# Designing a nanobody against a DUF2384 domain-containing protein

The target is a DUF2384 domain-containing protein from Xanthomonadaceae.

Target sequence: MSDRDDWDRFVAAIATEWVDNPTTRKILQLTSDKDLAMAIWACLRSQSLEWMQRAVPVLDGARPIDMLSSESAKDKLRWVLISNPWW

Starting nanobody, numbered sequentially along the chain: EVQLVESGGGVVQPGGSLRLSCAASGSLINFFLMAWYRQAPGKQRELVALIFKSDATFSADSVKGRFTISRVNAKDTVYLQMNSLRPEDTALYYCYMVSEYDDIINYYWGQGTLVTVSS

A model of the two together, with the target as the first chain:
Amino acid sequence: MSDRDDWDRFVAAIATEWVDNPTTRKILQLTSDKDLAMAIWACLRSQSLEWMQRAVPVLDGARPIDMLSSESAKDKLRWVLISNPWW
Amino acid sequence: EVQLVESGGGVVQPGGSLRLSCAASGSLINFFLMAWYRQAPGKQRELVALIFKSDATFSADSVKGRFTISRVNAKDTVYLQMNSLRPEDTALYYCYMVSEYDDIINYYWGQGTLVTVSS
């Protein structure tokens, strides 16, 4: 409950960072989830697409793009995006 | 070379206040995200608050309503106003900034400034 409320507040706070460009269109295409796409863009910018395909240590070596298949996997991705750093 | 210089840490009684500051030195850099993290003994480093160059902010639930992150538009400087301090806020506080230049993302950390909350 509180984790999802934190996510909604985070997304509301970063919504103004969203811009329409080739990168953000691709993020949106890959995620099919506008809130998640906005968070990825706000945090990773020009590195967003590379980060989505990279084995990320804070995800125990998983790739973000492979974590889009269920709400449970997406919740871990949301937590990583809120908790910066994302390297 | 960019260096982040933190200041403002110290010893304070519960209920007290401190203001942390962090300034970036070096050439002009376009930071798009600035943040404060903290690490208490025996714990992992955790986000405290962040601010984007748009002035959008986010704070961890544990500090919401007590800590305020802010920045000065004309300078690469970020502040953390810490009010109603509690013993569990005792930690080494790190400044963190992220820049984007020529499609490269660079991450910078400060050295940390110690905050001790005890009677």
């Amino acid at each position: 409950m509180s984790d999802r409320d934190d996510w909604d507040r985070f997304v509301a706070a970063i919504a103004t960072e969203w811009v329409d460009n080739p990168t953000t269109r691709k993020i949106l295409q890959l995620t099919s989830d506008k809130d998640l796409a906005m968070a990825i863009w706000a945090c990773l910018r020009s590195q967003s697409l590379e980060w989505m395909q990279r084995a990320v240590p804070v995800l125990d070596g998983a790739r973000p793009i492979d974590m889009l298949s269920s709400e449970s996997a997406k919740d871990k991705l949301r937590w990583v995006l809120i908790s910066n750093p994302w390297w | 070379e960019v260096q982040l210089v933190e200041s403002g840490g110290g010893v304070v009684q519960p209920g007290g206040s401190l203001r942390l500051s962090c300034a970036a030195s070096g050439s002009l850099i376009n930071f798009f995200l600035m943040a404060w993290y903290r690490q208490a003994p025996g714990k992992q480093r955790e986000l405290v608050a962040l601010i984007f160059k748009s002035d959008a902010t986010f704070s961890a639930d544990s500090v919401k309503g007590r800590f305020t992150i802010s920045r000065v538009n004309a300078k690469d400087t970020v502040y953390l106003q810490m009010n109603s301090l509690r013993p569990e806020d005792t930690a080494l506080y790190y400044c963190y900034m992220v820049s984007e230049y020529d499609d490269i993302i660079n991450y910078y950390w400060g050295q940390g400034t110690l905050v001790t909350v005890s009677s």

All structures and all effects on binding described here are computed rather than measured.

## 1. Ala56→Val + Phe58→His

The CDR2 mutations Ala56→Val + Phe58→His are predicted to weaken binding greatly, so the starting nanobody remains the current lead. Its Phe58 rests against target Phe10 and Ile82, while Ala56 only grazes target Ala13. The more polar histidine may suit that hydrophobic patch poorly, but the variant cannot be placed reliably on the target, and the valine could also be responsible.

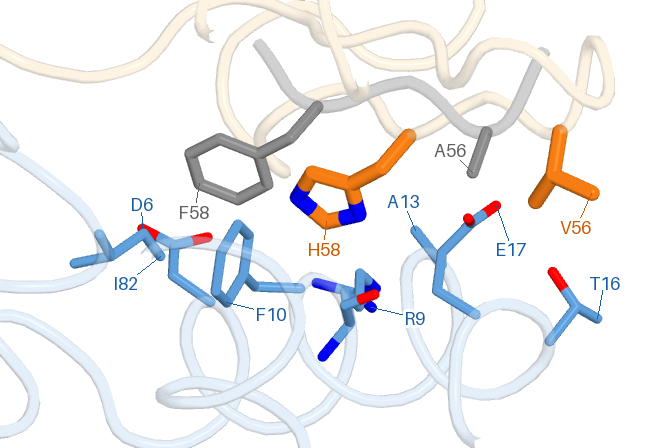
Phe58→His + Ala56→Val near target Phe10, Ala13 and Ile82, with old side chains gray, new ones orange and target residues blue. The close-ups each come from a single predicted structure, whose polar contacts are dashed; the discussion ignores those that don't recur across predictions.

## 2. Ala56→Ser + Glu100→Asp

Ala56→Ser + Glu100→Asp scores about level with the current lead and is not kept. Serine's hydroxyl adds hydrogen bonds to target Thr16 and the Ala13 backbone. In CDR3, the shorter Asp100 preserves glutamate's packing against target Arg45 and its hydrogen bonds to Ser46. Binder Tyr107 also gains contact with target Trp87, yet these additions bring no net predicted benefit.

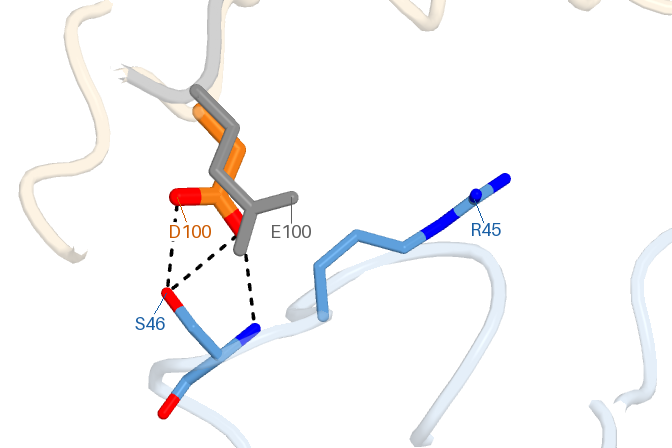
Glu100→Asp beside target Arg45 and Ser46.

## 3. Leu50→Phe + Phe58→Leu

With Leu50→Phe + Phe58→Leu, the nanobody is expected to be a much weaker binder. Both original CDR2 residues lie against target Phe10, and swapping them leaves no trustworthy model of the complex. Since the overall composition is unchanged, the shape of each side chain probably matters here as well as its hydrophobicity.

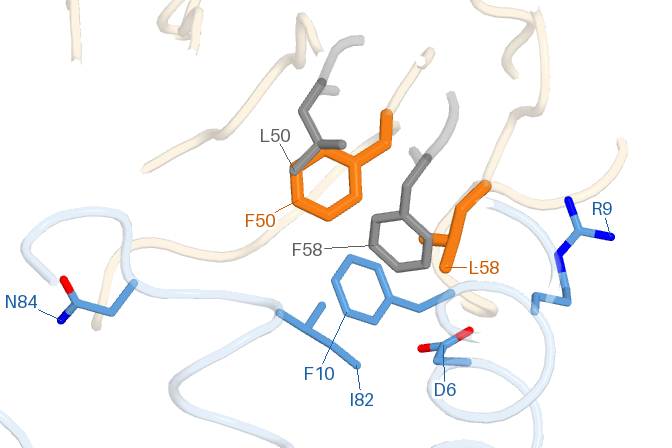
Phe58→Leu + Leu50→Phe around target Phe10 and Ile82.

## 4. Phe52→Tyr + Ala56→Ser + Tyr101→Lys

Phe52→Tyr + Ala56→Ser + Tyr101→Lys leaves predicted binding essentially unchanged, and the current lead stays. In CDR2, Phe52 contacts target Ile14, Glu17 and Ala42. Tyrosine still leans on Ile14 and Glu17 and forms a hydrogen bond to the Ala42 backbone. Binder Ser56 bonds to target Thr16, while position 101 makes no lasting contact in either form. The new hydrogen bonds may merely replace ones made with water.

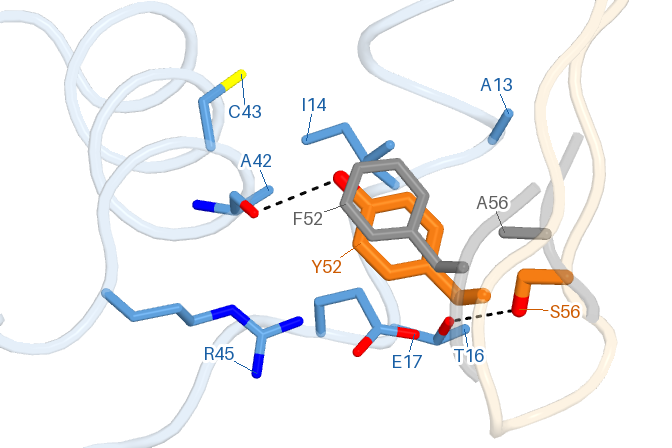
Phe52→Tyr + Ala56→Ser with target Ile14, Thr16, Glu17 and Ala42.

## 5. Phe32→Tyr + Ser54→Tyr

In silico, Phe32→Tyr + Ser54→Tyr roughly matches the current lead and is set aside. In CDR1, Tyr32 retains phenylalanine's contact with target Arg45 and adds packing and a backbone hydrogen bond at Cys43. In CDR2, Tyr54 trades serine's hydrogen bond to target Glu17 for packing against it. Both changes could be neutral, or their effects could cancel.

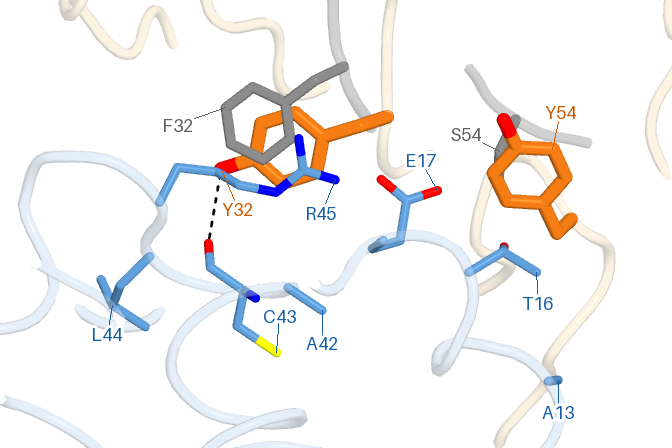
Phe32→Tyr + Ser54→Tyr near target Glu17, Cys43 and Arg45.

## 6. Leu33→Tyr + Tyr96→Lys

Leu33→Tyr + Tyr96→Lys scores below the current lead. Leu33 in CDR1 has no stable partner, whereas Tyr96 at the base of CDR3 hydrogen-bonds to target Asn84 and lies against Asn84 and Pro85. The variant's position on the target is uncertain, so contacts cannot tell whether the added bulk at 33 or the charge at 96 is responsible.

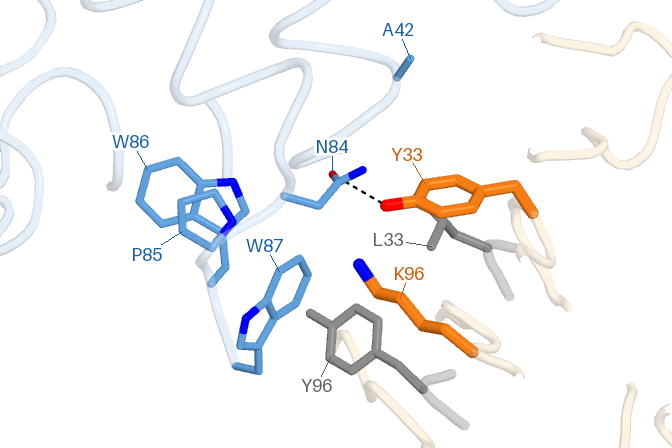
Tyr96→Lys + Leu33→Tyr by the target loop from Asn84 to Trp87.

## 7. Phe32→Met + Phe52→Leu + Tyr107→Pro

Together, Phe32→Met + Phe52→Leu + Tyr107→Pro are predicted to diminish binding. They remove the ring at 32 that meets target Arg45 and the ring at 52 that meets target Ile14, Glu17 and Ala42. Binder Tyr107 only brushes target Leu44, but proline restricts the backbone and might reshape CDR3. No dependable bound structure emerges to separate these possibilities.

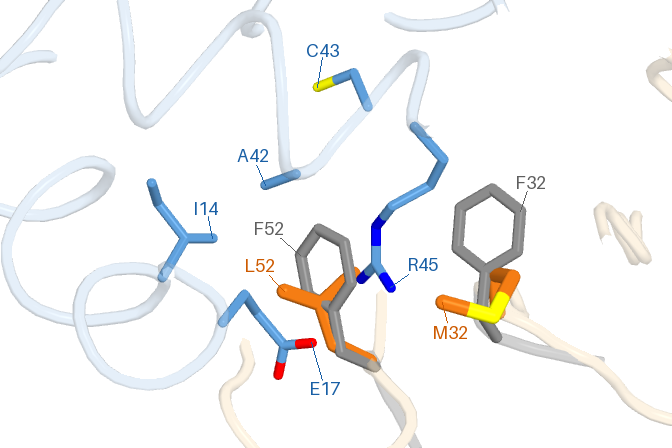
Phe52→Leu + Phe32→Met, laid onto the earlier design's pose, near target Ile14, Glu17, Ala42 and Arg45.

## 8. Leu33→Lys + Ala35→Ser + Tyr96→Gly

Leu33→Lys + Ala35→Ser + Tyr96→Gly outperforms the starting nanobody in silico and becomes the current lead. Gly96 gives up tyrosine's contacts with target Asn84 and Pro85. Lys33, unlike leucine, reaches Asn84, packing against it and forming a hydrogen bond, and Ser35 lightly touches the same residue.

Elsewhere, the binder's framework residues Tyr37 and Arg45 gain contact with target Trp87, and its Phe32 with target Cys43. Removing the large side chain at 96 may let the target's terminal loop settle against the framework, although none of the mutations is tested alone.

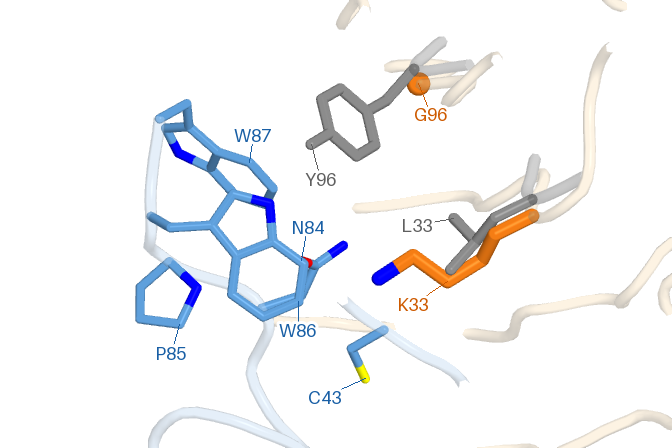
Leu33→Lys + Tyr96→Gly with target Asn84, Pro85 and Trp87.

## 9. Asn30→Asp + Phe52→Tyr

The variant Asn30→Asp + Phe52→Tyr is expected to be a weaker binder than the current lead. Position 30 in CDR1 has no persistent contact before or after, and Tyr52 meets target Ile14, Glu17 and Ala42 just as phenylalanine does. The contacts do not explain the decline.

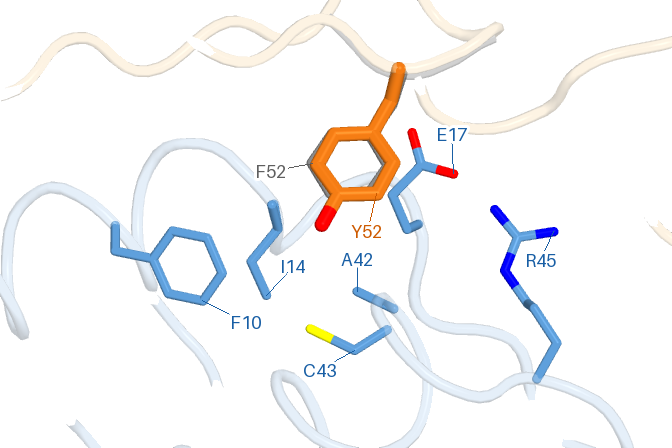
Phe52→Tyr among target Ile14, Glu17 and Ala42.

## 10. Phe52→Tyr + Glu100→Asp + Ile105→Val

Phe52→Tyr + Glu100→Asp + Ile105→Val underperforms the current lead in silico. Tyr52 loses contact with target Ala42. Asp100 keeps the salt bridge to target Arg45 but drops the hydrogen bonds to Ser46, and CDR3 position 105 moves from target Gln47 to Arg45. The framework lets go of target Trp87, and the binder's Asp103 backbone loses its bond to Gln47. These losses plausibly outweigh a new salt bridge between binder Asp61 and target Arg9.

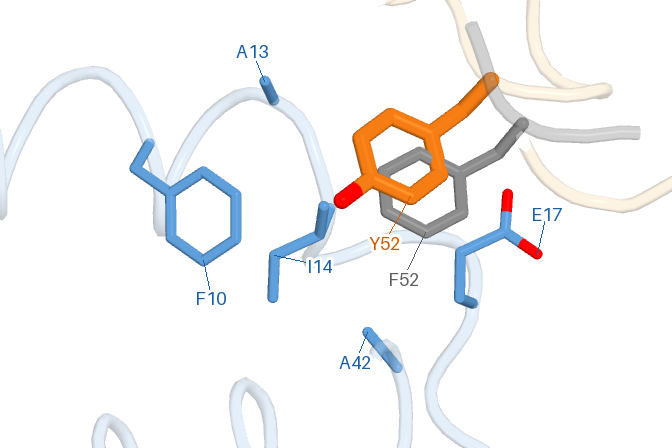
Phe52→Tyr near target Phe10, Ile14, Glu17 and Ala42.

## 11. Phe52→Ile + Phe58→Met

Phe52→Ile + Phe58→Met is predicted to strengthen binding, and both mutations enter the current lead. The smaller Ile52 keeps the hydrophobic contact with target Ile14 while releasing Glu17 and Ala42. Met58 lies against target Asp6 and Phe10, where phenylalanine met Arg9, Phe10 and Ile82.

The whole nanobody also shifts. Its Phe32 leaves target Arg45 for Ile14 and Ala42, Lys33 bonds to the backbone of target Ile82, and Glu100 loses its bonds to target Ser46. One reading is that, in this setting, Ile52 makes room for Phe32 on the hydrophobic surface between the target's helices.

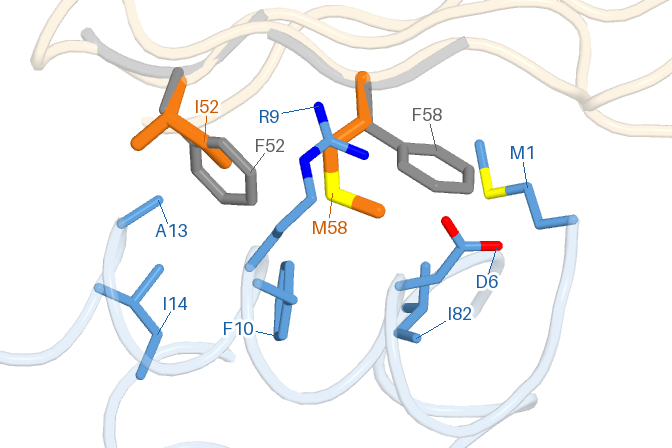
Phe58→Met + Phe52→Ile, with the old binder laid onto the new pose, near target Asp6, Phe10 and Ile14.

## 12. Leu50→Lys + Tyr107→Leu

Leu50→Lys + Tyr107→Leu scores far below the current lead, in which Leu50 skims target Ile82 and Tyr107 rests on target Trp86. Lysine may bring a charge into hydrophobic surroundings, and leucine lacks a flat ring to set against tryptophan. Both explanations are tentative, because no reliable bound arrangement is found.

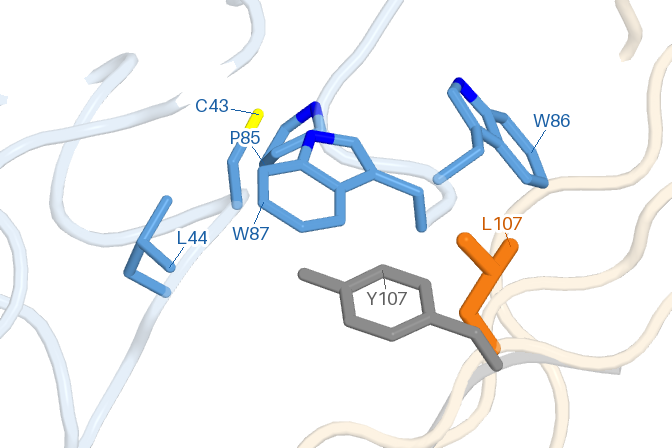
Tyr107→Leu, laid onto the earlier design's pose, beside target Cys43, Pro85 and Trp86.

## 13. Met58→Phe + Ile105→Val

Met58→Phe + Ile105→Val is predicted to boost binding and becomes the current lead. The restored Phe58 contacts target Asp6 and Arg9 instead of methionine's Asp6 and Phe10. The shorter Val105 stays against target Leu44 and Arg45 but leaves Cys43. An aromatic ring can pack well along arginine, and valine may ease the fit of CDR3. Val105 also appears in the weaker-scoring variant 10, so any benefit may depend on the accompanying residues or the shifted pose.

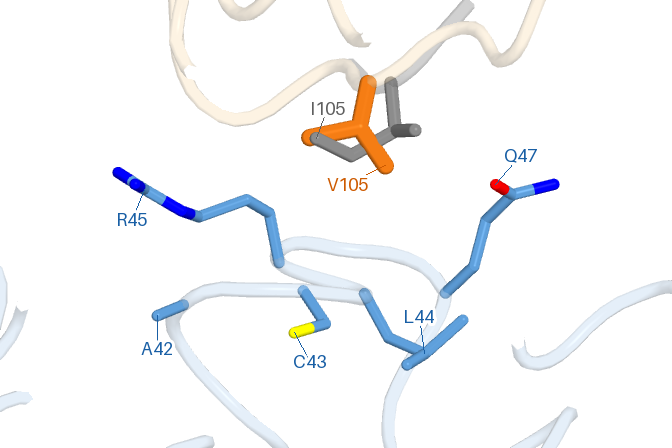
Ile105→Val next to target Cys43, Leu44 and Arg45.

## 14. Phe32→Met + Thr57→Asn

A much weaker binder is expected from Phe32→Met + Thr57→Asn. Phe32 sits against target Ile14, Glu17 and Ala42, whereas methionine makes only glancing contact with Ala42, Cys43 and Arg45. In CDR2, position 57 goes from grazing target Arg9 to bonding with it through its own backbone, and Ile52 gains contact with target Ala13. Losing the ring's packing is the likelier cause, though it is not isolated.

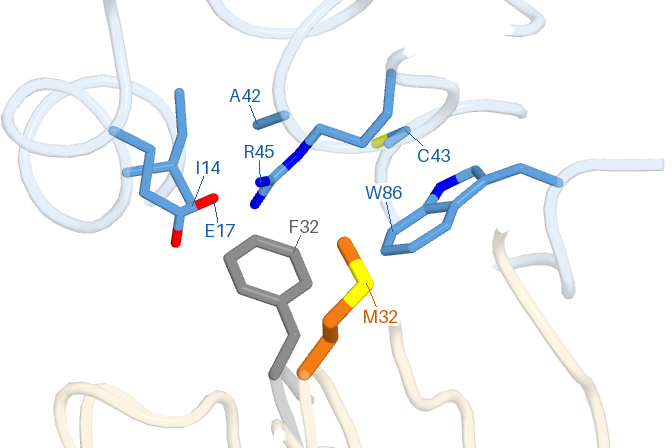
Phe32→Met among target Ile14, Glu17, Ala42 and Arg45.

## 15. Ile52→Tyr + Tyr107→Phe

Ile52→Tyr + Tyr107→Phe underperforms the current lead by a wide margin in silico. Ile52 touches the target only lightly, but Tyr52 takes over target Ile14, Glu17 and Ala42. The nanobody shifts, Phe32 returns to target Arg45, and Lys33 loses its bond to target Ile82, suggesting that the rings at 32 and 52 compete for one site.

Lacking a hydroxyl, Phe107 loses tyrosine's hydrogen bond to the target Cys43 backbone, and it leaves Asn84, Pro85 and Trp86 for Trp87. New hydrogen bonds from binder Ser54 and Ser59 to target Glu17 and Arg9 do not appear to compensate.

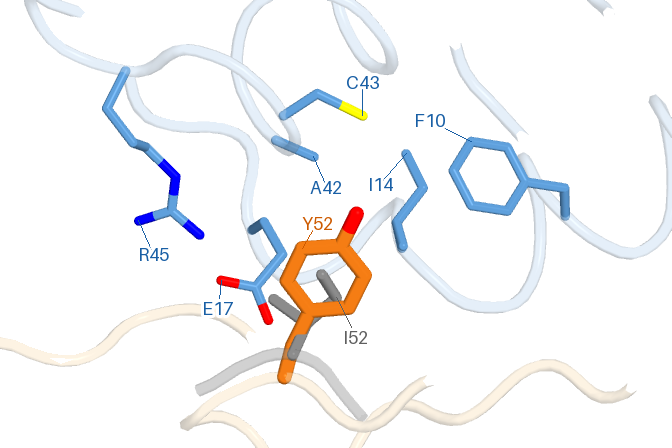
Ile52→Tyr, with the old binder laid onto the new pose, near target Ile14, Glu17 and Ala42.

## 16. Lys33→Arg + Ile52→Tyr + Glu100→Asp

Lys33→Arg + Ile52→Tyr + Glu100→Asp is predicted to weaken binding sharply. Lys33 hydrogen-bonds to the backbone of target Ile82 and Ser83, whereas the bulkier arginine lies against Trp86. The shorter Asp100 loses the salt bridge to target Arg45. As the nanobody moves, Tyr52 again replaces Phe32 on target Ile14, Lys53 loses its salt bridge to target Glu17, and Asp103 leaves target Trp41. Any of the mutations could contribute.

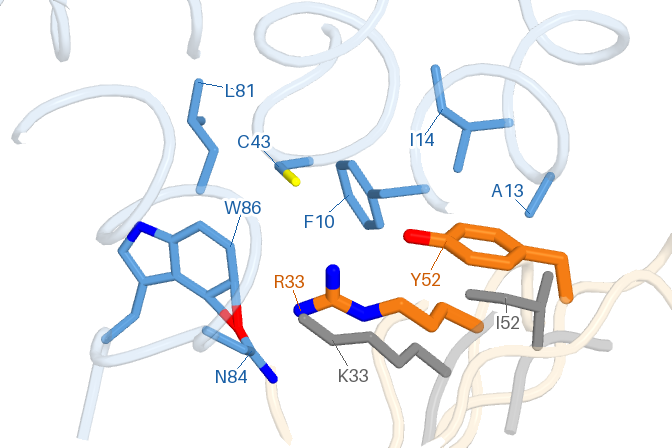
Lys33→Arg + Ile52→Tyr with target Ile14, Asn84 and Trp86.

## What this target wants from a binder

The best design is variant 13, which carries Leu33→Lys + Ala35→Ser + Phe52→Ile + Tyr96→Gly + Ile105→Val. It scores far above the starting nanobody, and its interface is predicted with moderate confidence.

Final sequence: EVQLVESGGGVVQPGGSLRLSCAASGSLINFFKMSWYRQAPGKQRELVALIIKSDATFSADSVKGRFTISRVNAKDTVYLQMNSLRPEDTALYYCGMVSEYDDIVNYYWGQGTLVTVSS

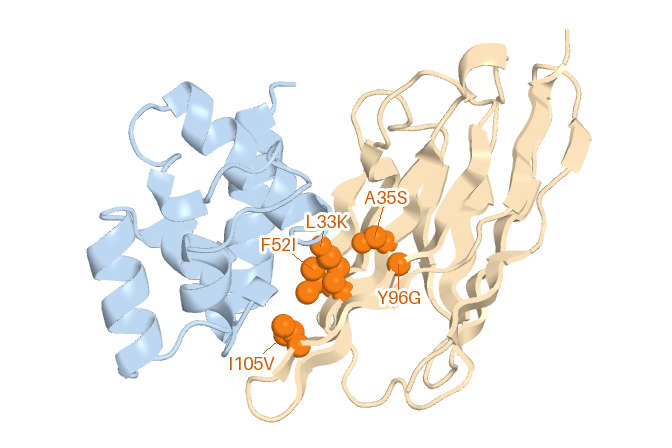
The final complex, with the target pale blue, the binder pale orange and side chains that differ from the start as orange spheres.

On the target's helices, the predictions favor an aromatic ring at binder position 32, set against target Ile14, Glu17 and Ala42, with a compact isoleucine at 52. Binder Lys53 pairs with target Glu17, and Phe58 covers target Asp6 and Arg9. Methionine also appears workable at 58.

Near the target's C-terminus, they favor lysine at 33 to bond with the backbone of target Ile82 and Ser83, together with small residues at 35 and 96. The binder's framework residues Tyr37, Arg45 and Trp109 gather around target Trp87. In CDR3, Tyr107 supplies both a hydrogen bond to target Cys43 and a ring against Asn84 to Trp86. Binder Glu100 reaches target Arg45, Asp103 engages target Trp41 and Ser46, and the small hydrophobic Val105 sits by target Leu44.

In this arrangement, the predictions disfavor tyrosine at 52, methionine at 32, arginine at 33, lysine at 50, a shorter acid at 100 and replacement of Tyr107. Each was tried alongside other mutations, so these preferences are inferences. Extra hydrogen bonds around target Ala13 and Thr16 bring no evident gain, while every predicted improvement includes making an interface side chain smaller.